A phenylalanine on one of the target's helices lay at the heart of this site, with a tyrosine nearby and charged side chains around them. The target was a formylmethanofuran dehydrogenase subunit E domain-containing protein from unclassified Candidatus Bathyarchaeota, and the binder was a 66-residue minibinder. Every structure and binding outcome here was computed, and none was measured.

Target sequence: MGASENNITLFIFRNTIPLRPEHPKPRTLSEELLREAKEFHGHRGPFLTLGLRVGLAALRLLDAEGWFDLRCQVRLPLRVPETCLLDGIQLSTGCTLGKRNIEVEEGEGVEARFEKRAGGRLLIKVRPQTLSFIEETLSRGCEGAMEVVRYLIEAPDEELFTVQRGRRSMGP

Starting binder: NRERKEIRRKKYEAQQRLKEVKRELKRLKKSKGSPSKVLRRLLKFRYKTIKEALKELEEEEEELDR

The two are predicted to dock like this:
């Protein structure tokens, strides 16, 4: 039984340097976050924006600081433009491939499972009609994309995705 | 209770958004041009989605009453 080993081992490689961030990740879709996202991603597209919204919802609903106290698994089609959502989640939450606290697997639709280190689990499922609407708009060229991005910035969470809370066993 | 009150607040807000979307769709039907095809598609998507969210909230409210 290595109860203290389990907790310490998961975070030991982080403890050679203090793993406390100077400040938590912002929980709102600010102008600064939008600017940061555009600079990193190169372009402010709908899936990038949707990813930002998913990550921000996770921070708020789990009361997470981001960076180190959160991890996620994202299931989505492994192709552009859907995978642009991963940049949004990484930027909003600080879960990154480099820190290995974001994992990606192929699937239909878009689902993101979040777990806070102290406990608490969240499943966010993007509504199929939201995905279809974005895809249809993108197939018609870039003109409609800006209107969709504006909507995604301003929309309430419940128009974009559903949320399930709790500690249900979902399997690995 | 607090949980039921929150659901009622969310329902009210969704109902107001639905009313606004319906008004905008009605205005676009009276429009003589169609320079707003993206807007019309967005509003139709929103109408369907807000109705679905309201149904989900109604189901949550029923679960609390059990």
């Amino acid at each position: 039984m290595g109860a203290s080993e389990n907790n310490i081992t998961l975070f030991i490689f982080r403890n050679t340097i203090p793993l406390r961030p100077e400040h938590p990740k912002p929980r709102t879709l600010s102008e600064e976050l939008l600017r940061e996202a555009k600079e990193f991603h190169g372009h402010r597209g709908p899936f990038l924006t949707l990813g930002l919204r998913v990550g921000l919802a996770a921070l708020r609903l789990l009361d997470a600081e981001g960076w180190f106290d959160l991890r996620c698994q994202v299931r989505l089609p492994l192709r552009v433009p859907e995978t642009c959502l991963l940049d949004g989640i990484q930027l909003s939450t600080g879960c990154t491939l480099g820190k290995r606290n974001i994992e990606v697997e192929e699937g239909e639709g878009v689902e993101a499972r979040f777990e806070k280190r102290a406990g608490g689990r969240l499943l966010i499922k993007v509504r199929p009609q939201t995905l279809s609407f974005i895809e249809e708009t993108l197939s018609r060229g870039c003109e409609g994309a800006m209107e969709v991005v504006r909507y995604l910035i301003e929309a309430p969470d419940e128009e974009l995705f559903t949320v399930q809370r709790g500690r249900r066993s979902m399997g690995p | 209770n607090r949980e039921r009150k929150e659901i009622r607040r969310k329902k009210y807000e969704a109902q107001q958004r639905l009313k606004e979307v319906k008004r905008e769709l009605k205005r676009l039907k009276k429009s003589k041009g169609s320079p707003s095809k993206v807007l019309r598609r967005l509003l139709k998507f929103r109408y369907k989605t807000i109705k679905e969210a309201l149904k989900e909230l109604e189901e949550e409210e029923e679960e609390l009453d059990r």

The binder's second helix supplied most of the interface. Its Leu42 and Phe45 rested against the target's aromatic pair, Phe133 and Tyr151, with Val38 and Arg41 meeting the target alongside. Binder Arg46 formed a salt bridge with target Glu159, while Arg17, from the first helix, paired with both Glu158 and Glu159. Farther along, binder Glu52 and Glu56 paired with target Arg127. Throughout, residues numbered above 100 belong to the target and the rest to the binder. Each design was built from, and compared with, the working design, meaning the best one so far.

## Design 1: The middle of the second helix

L42T+F45M+R46I+T49S lowered predicted affinity sharply. The binder could no longer be placed reliably, so only the old contacts offered clues. Leu42 and Phe45 had covered the target's aromatic pair, Arg46 had paired with Glu159, and Thr49 had leaned on Arg127 and Glu159. Losing hydrophobic cover and a charge pair together probably undermined the interface.

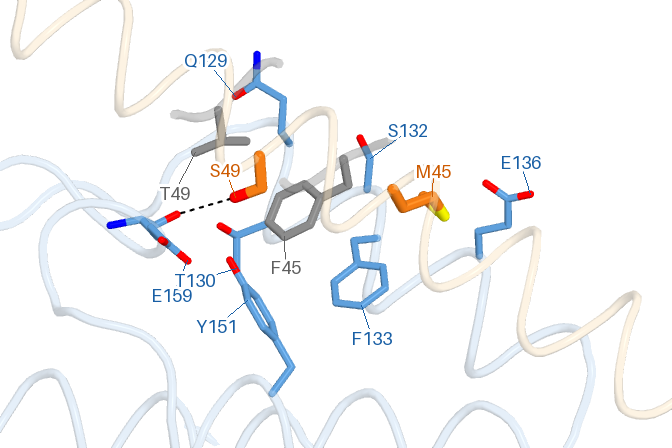
F45M and T49S near target Phe133, Tyr151 and Glu159, with old side chains in gray, new ones in orange and target residues in blue. These views use one predicted model apiece and draw its polar contacts as dashes; the text counts only contacts that most of the models share.

## Design 2: Rings and charges

Where R17S+F45H+R46Y+E52R was made, modelled affinity fell steeply, and no trustworthy complex emerged. Both arginines facing the target's Glu158 and Glu159 were gone, and a more polar ring replaced Phe45. Position 52, formerly paired with target Arg127, now shared its charge. Any of these could have contributed.

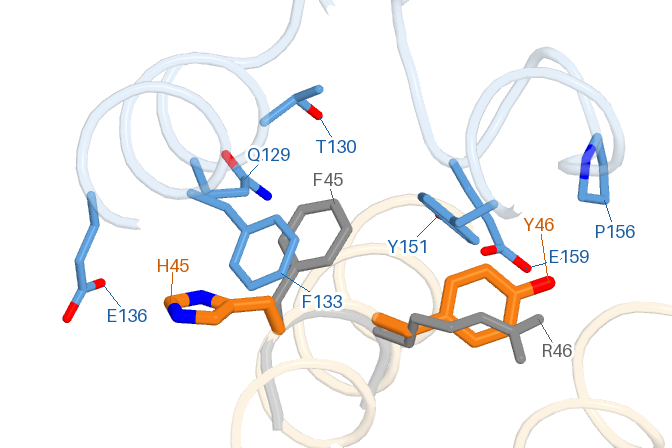
F45H and R46Y laid onto the earlier design's pose, near target Phe133, Tyr151 and Glu159.

## Design 3: Both ends of the binding face

For the V38I+L57Y variant, predicted affinity rose. Binder Ile38 kept valine's contacts with target Gly144 and Glu147 and, being one carbon larger, also reached Phe133. Tyr57 only grazed target Glu158, where leucine had made no lasting contact. Fuller packing at 38 was a plausible cause, though neither mutation was tried alone. Both entered the working design.

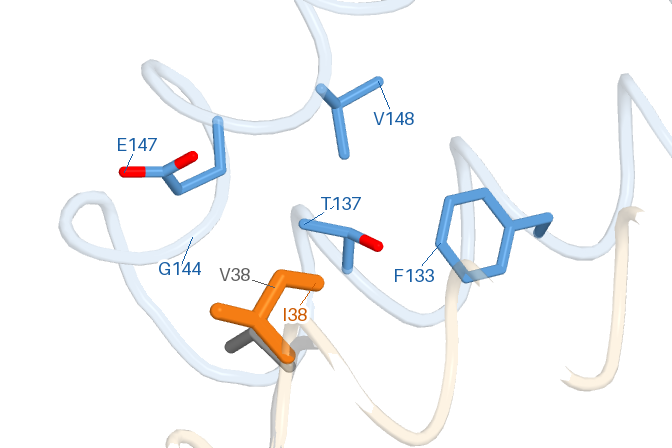
V38I beside target Phe133, Gly144 and Glu147.

## Design 4: An isomer and a ring

L42I+T49Y cut expected affinity heavily. Binder Ile42 stayed on the aromatic pair and added target Glu147 and Val148, while Tyr49 gained a hydrogen bond to the backbone of Glu158. Elsewhere, however, binder Arg41 lost Phe133 and a salt bridge to Glu136, and Ile50 left Glu159. The new shapes may have shifted the helix, gaining local contacts at their neighbours' expense.

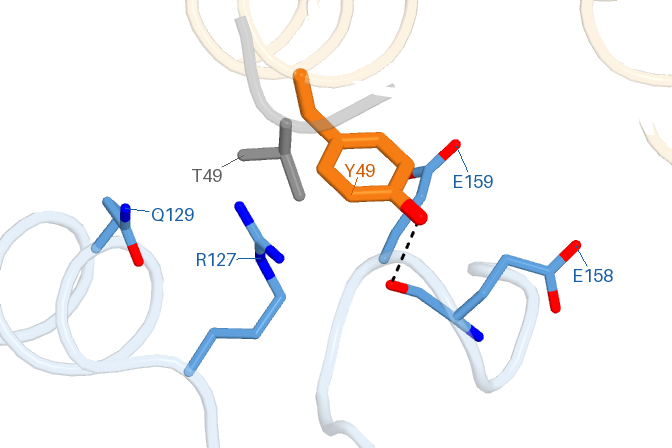
T49Y among target Arg127, Gln129, Glu158 and Glu159.

## Design 5: Two glutamates

With E52N+E56L, the binder's computed affinity dropped a long way. Both glutamates had formed salt bridges with target Arg127, and Glu52 had hydrogen-bonded to Gln129. Neither neutral replacement engaged the target. Binder Arg41, Thr49 and Ala53 also lost contact with Thr137, Arg127 and Glu158, respectively, suggesting that an acidic partner for Arg127 helped seat the whole helix.

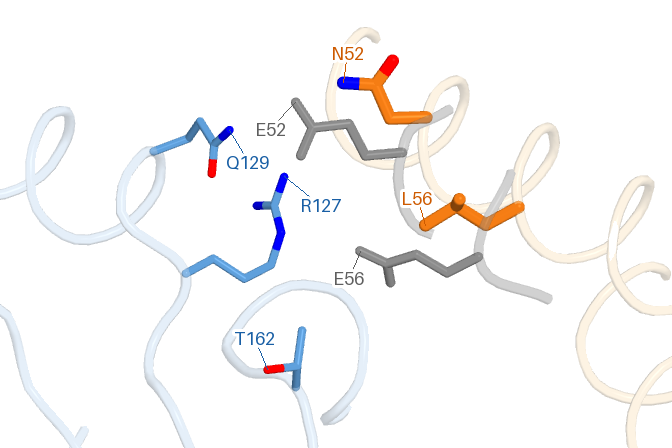
E52N and E56L near target Arg127, Gln129 and Thr162.

## Design 6: Two valines, an amide and the loop

For S34K+T49V+E52Q+A53V, predicted affinity climbed above that of the working design. Binder Val49 kept threonine's contact with target Glu159 but not Arg127, and Val53 lay against Glu158 as alanine had. Gln52 gave up the salt bridge and merely brushed Arg127 and Gln129, while loop position 34 stayed off the target.

These contacts did not explain the gain. They did suggest that the charge at 52 was dispensable while Glu56 remained. All four mutations were carried forward.

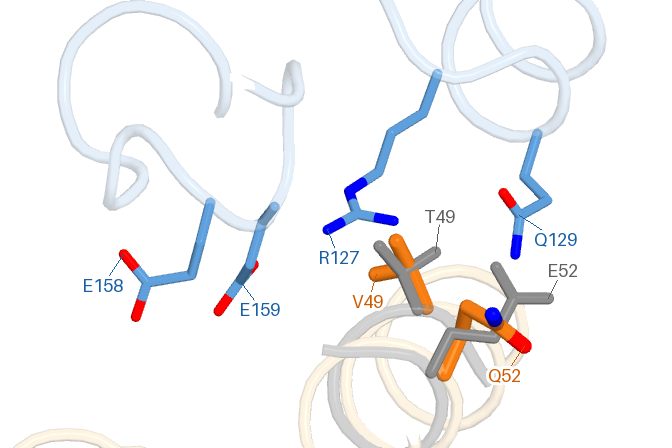
T49V and E52Q near target Arg127, Gln129 and Glu159.

## Design 7: Polar groups around Phe133

I38T+L39F+R41N+F45D lowered modelled affinity. Binder Phe45 had touched target Gln129, Thr130, Phe133 and Tyr151. Asp45 kept only Phe133 and brought a negative charge near Glu136, probably a poor exchange. Asn41 hydrogen-bonded to Glu136 but lacked arginine's reach to Phe133, Thr137 and Arg140. Thr38 let go of Glu147, which Phe39 picked up.

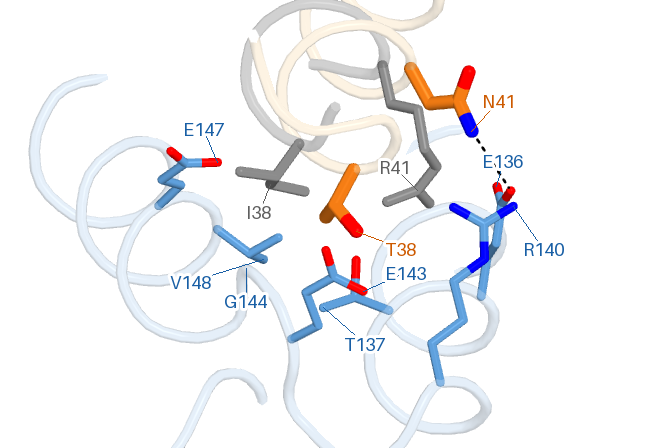
I38T and R41N near target Glu136, Arg140, Gly144 and Glu147.

## Design 8: Shorter side chains

Where R17N+R41Q+L42V+F45I was made, expected affinity declined. Binder Asn17 and Gln41 only skimmed the target, without the arginines' salt bridges. Val42 still met both target rings, but Ile45 met only Phe133. The shorter residues seemed unable to span the same surface.

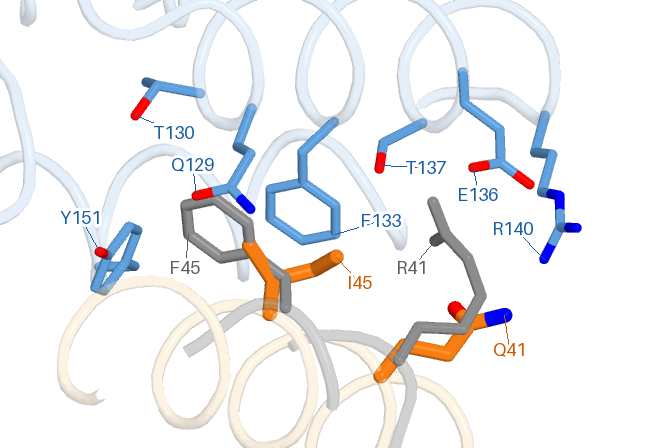
F45I and R41Q near target Phe133, Glu136, Arg140 and Tyr151.

## Design 9: An acid and a serine

For the R46E+V53S variant, predicted affinity fell far below that of the working design, and the binding arrangement was uncertain. Binder Arg46 had lain on target Tyr151 while pairing with Glu159, so a glutamate there probably turned attraction into repulsion. Serine also offered less surface than Val53 had presented to Glu158.

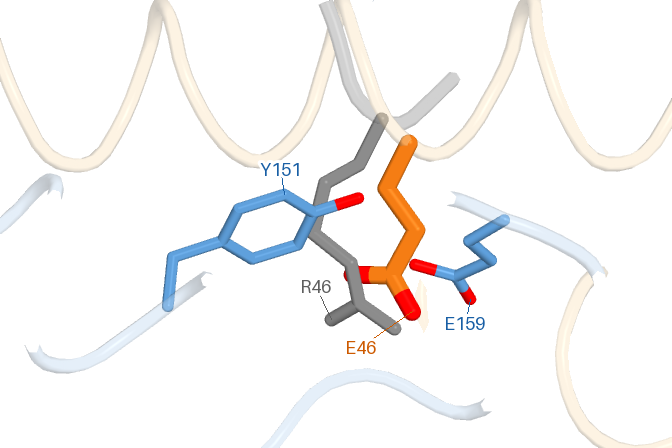
R46E beside target Tyr151 and Glu159.

## Design 10: Around the periphery

S31D+L39M+K51L+E63A left computed affinity about unchanged. Binder position 31, in the loop, and positions 51 and 63, on the second helix, had no lasting target contact before or after. Met39 reached target Glu147 without evident benefit, and the mutations were not kept.

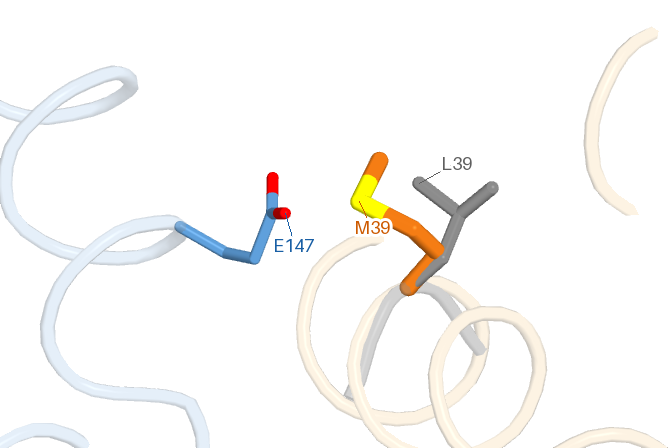
L39M beside target Glu147.

## Design 11: Along the second helix

With I38H+L42D+V49A+E56H, modelled affinity plunged, and the binder had no dependable placement. Asp42 put a charge where leucine had covered target Phe133 and Tyr151, and burying an unpaired charge is usually costly. The design also removed the acid paired with Arg127 and altered the side chains that had met Gly144, Glu147 and Glu159, so no single cause could be assigned.

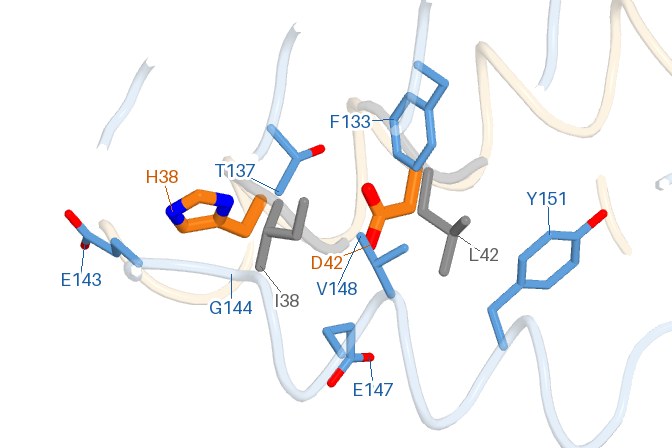
L42D and I38H laid onto the earlier design's pose, near target Phe133, Glu147 and Tyr151.

## Design 12: Two arginines and two aliphatic positions

For R17I+R41G+L42I+V53E, predicted affinity fell. Binder Ile17 and Gly41 made only glancing contact, forfeiting the salt bridges to target Glu158, Glu159 and Glu136. Ile42 retained the aromatic pair and added Glu147, while Glu53 set its charge against Glu158. A more negative binding face probably suited these target acids poorly.

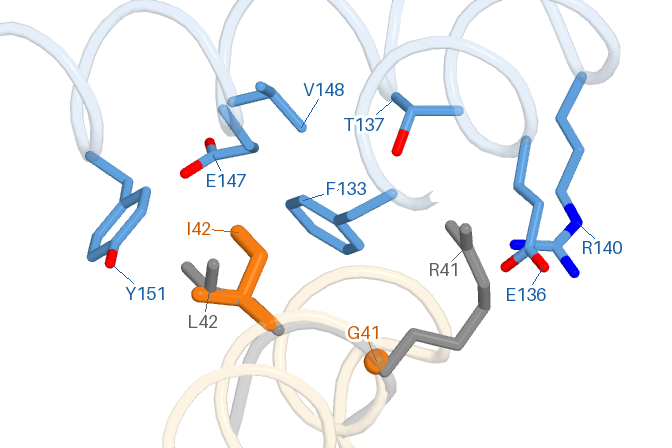
L42I and R41G near target Phe133, Glu136, Glu147 and Tyr151.

## Design 13: Relocating an arginine

R17H+R46Y+K48E+I50R greatly reduced expected affinity. Binder Tyr46 stayed on target Tyr151 but could not form a salt bridge with Glu159, which His17 scarcely reached. Glu48 lost lysine's faint touch on Gln129, and Leu42 moved from Tyr151 toward Glu147. Arg50 did pair with Glu159, but apparently could not make up for these losses.

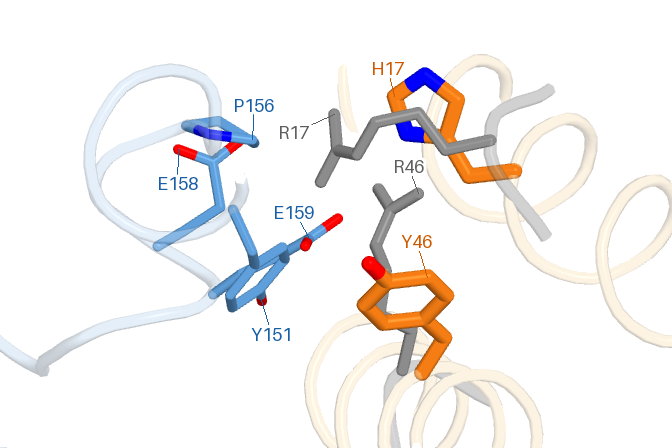
R17H and R46Y near target Tyr151, Pro156, Glu158 and Glu159.

## Design 14: One charge kept, one reversed

Where R41K+R46E was made, computed affinity dropped sharply. Binder Glu46 still lay on target Tyr151 but now faced Glu159 with a like charge, and Arg17 lost its bridge to Glu158. Lys41, although positive, sat against target Arg140 without arginine's bonds to Glu136 and Thr137. Charge probably mattered at 46, and the shape of the charged group may have mattered at 41.

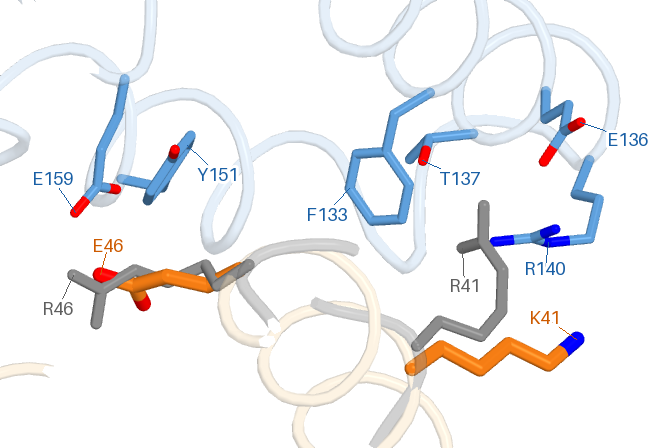
R41K and R46E near target Glu136, Arg140, Tyr151 and Glu159.

## Design 15: Lysines on the first helix

For the K10R+K22E variant, predicted affinity stayed roughly level. Neither binder position engaged the target in either form, which probably explained why even a charge reversal was tolerated. The working design stayed as it was.

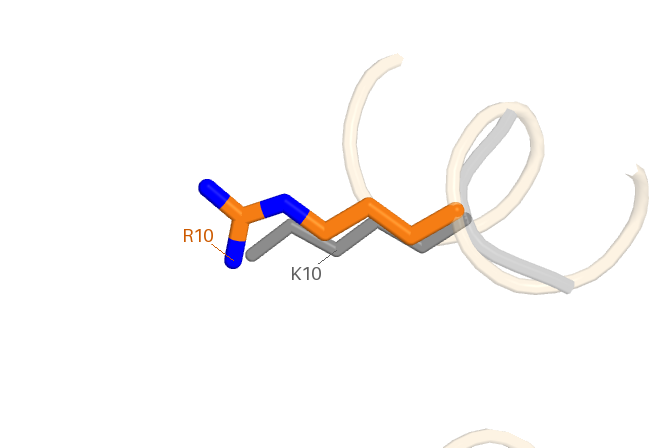
K10R, with no target residue close enough to be drawn.

## Design 16: Alanine and glycine

E3A+K48G kept modelled affinity about the same. Binder position 3, on the first helix, stayed clear of the target, and Gly48 lost only a light touch on Gln129. Glycine tends to loosen helices, but no clear cost appeared here. Neither mutation was retained.

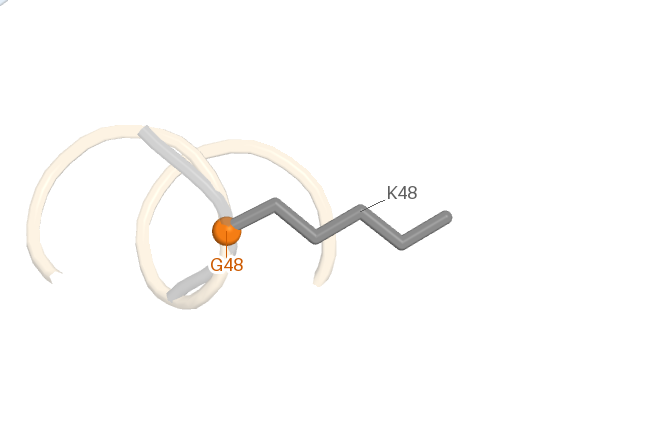
K48G, with no target residue near enough to show.

## Design 17: Exchanging charge partners

With R41E+F45L+E56K+Y57K, expected affinity decreased. Binder Glu41 stayed on target Phe133 and paired with Arg140 in place of Glu136. Leu45 kept Gln129 and Phe133 but lost Thr130 and Tyr151. Lys56 abandoned Arg127, and Lys57 grazed Glu158 as tyrosine had. The new salt bridge and extra packing by binder Ile38 and Leu42 apparently did not compensate.

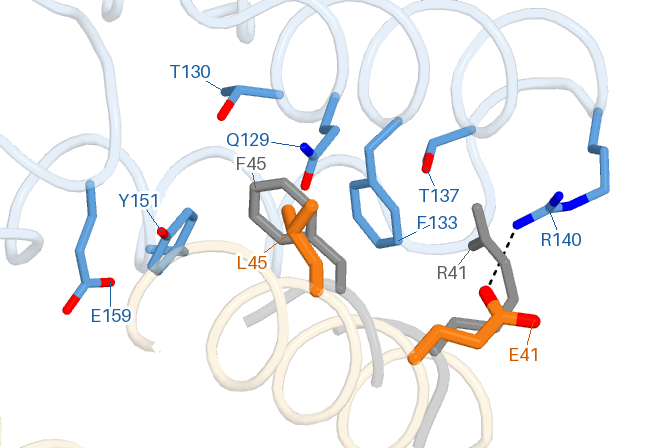
F45L and R41E near target Gln129, Phe133, Arg140 and Tyr151.

## Design 18: Positions 17, 38, 45 and 56

For R17Q+I38L+F45P+E56D, predicted affinity fell steeply, leaving no reliable view of the complex. Pro45 removed the ring that had met the target's aromatic pair and may have kinked the helix. Gln17 lacked the charge to pair with Glu158 and Glu159. The effects of the milder mutations at 38 and 56 could not be separated from these.

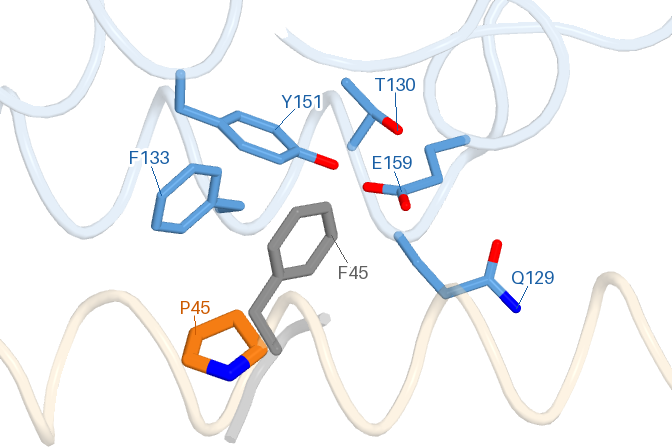
F45P near target Gln129, Thr130, Phe133 and Tyr151.

## What the predictions favored

Design 6 was the best overall, carrying S34K+V38I+T49V+E52Q+A53V+L57Y relative to the start. It had higher predicted affinity than the starting binder and a confidently modelled interface.

Final binder: NRERKEIRRKKYEAQQRLKEVKRELKRLKKSKGKPSKILRRLLKFRYKVIKQVLKEYEEEEEELDR

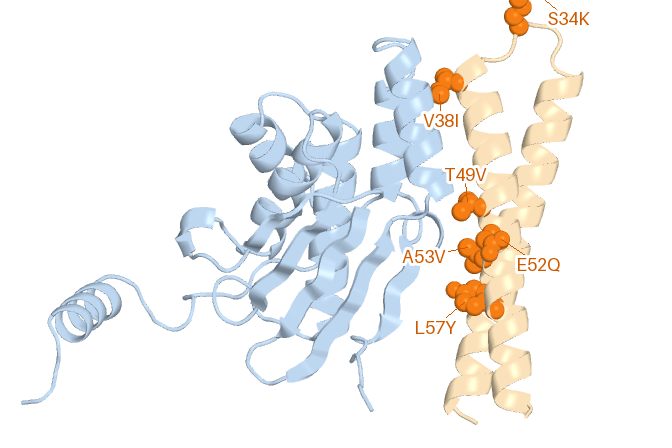
The whole final complex, with the target in pale blue, the binder in pale orange and side chains that differ from the start as orange spheres.

Because mutations always came in groups, the preferences at single positions were inferences. At the centre, the predictions favored leucine at binder position 42 and phenylalanine at 45, covering target Phe133 and Tyr151. Around them, they favored medium-sized aliphatic residues: Ile38 against Gly144 and Glu147, Val49 and Ile50 against Glu159, and Val53 against Glu158.

At the charged rim, they favored long, complementary side chains: binder Arg17 and Arg46 for the target's Glu158 and Glu159 patch, Arg41 for Glu136 and Thr137, and Glu56 for Arg127. Every design that replaced Arg46 was predicted to bind far more weakly, whereas position 52 could be neutral.

The predictions argued against polar or smaller residues over the aromatic pair, proline in the binding helix, acids beside Glu158 or Glu159, and possibly a bulky ring at 49. Designs that changed only the periphery made little computed difference, and the gains came with the central packing and the three arginines left in place.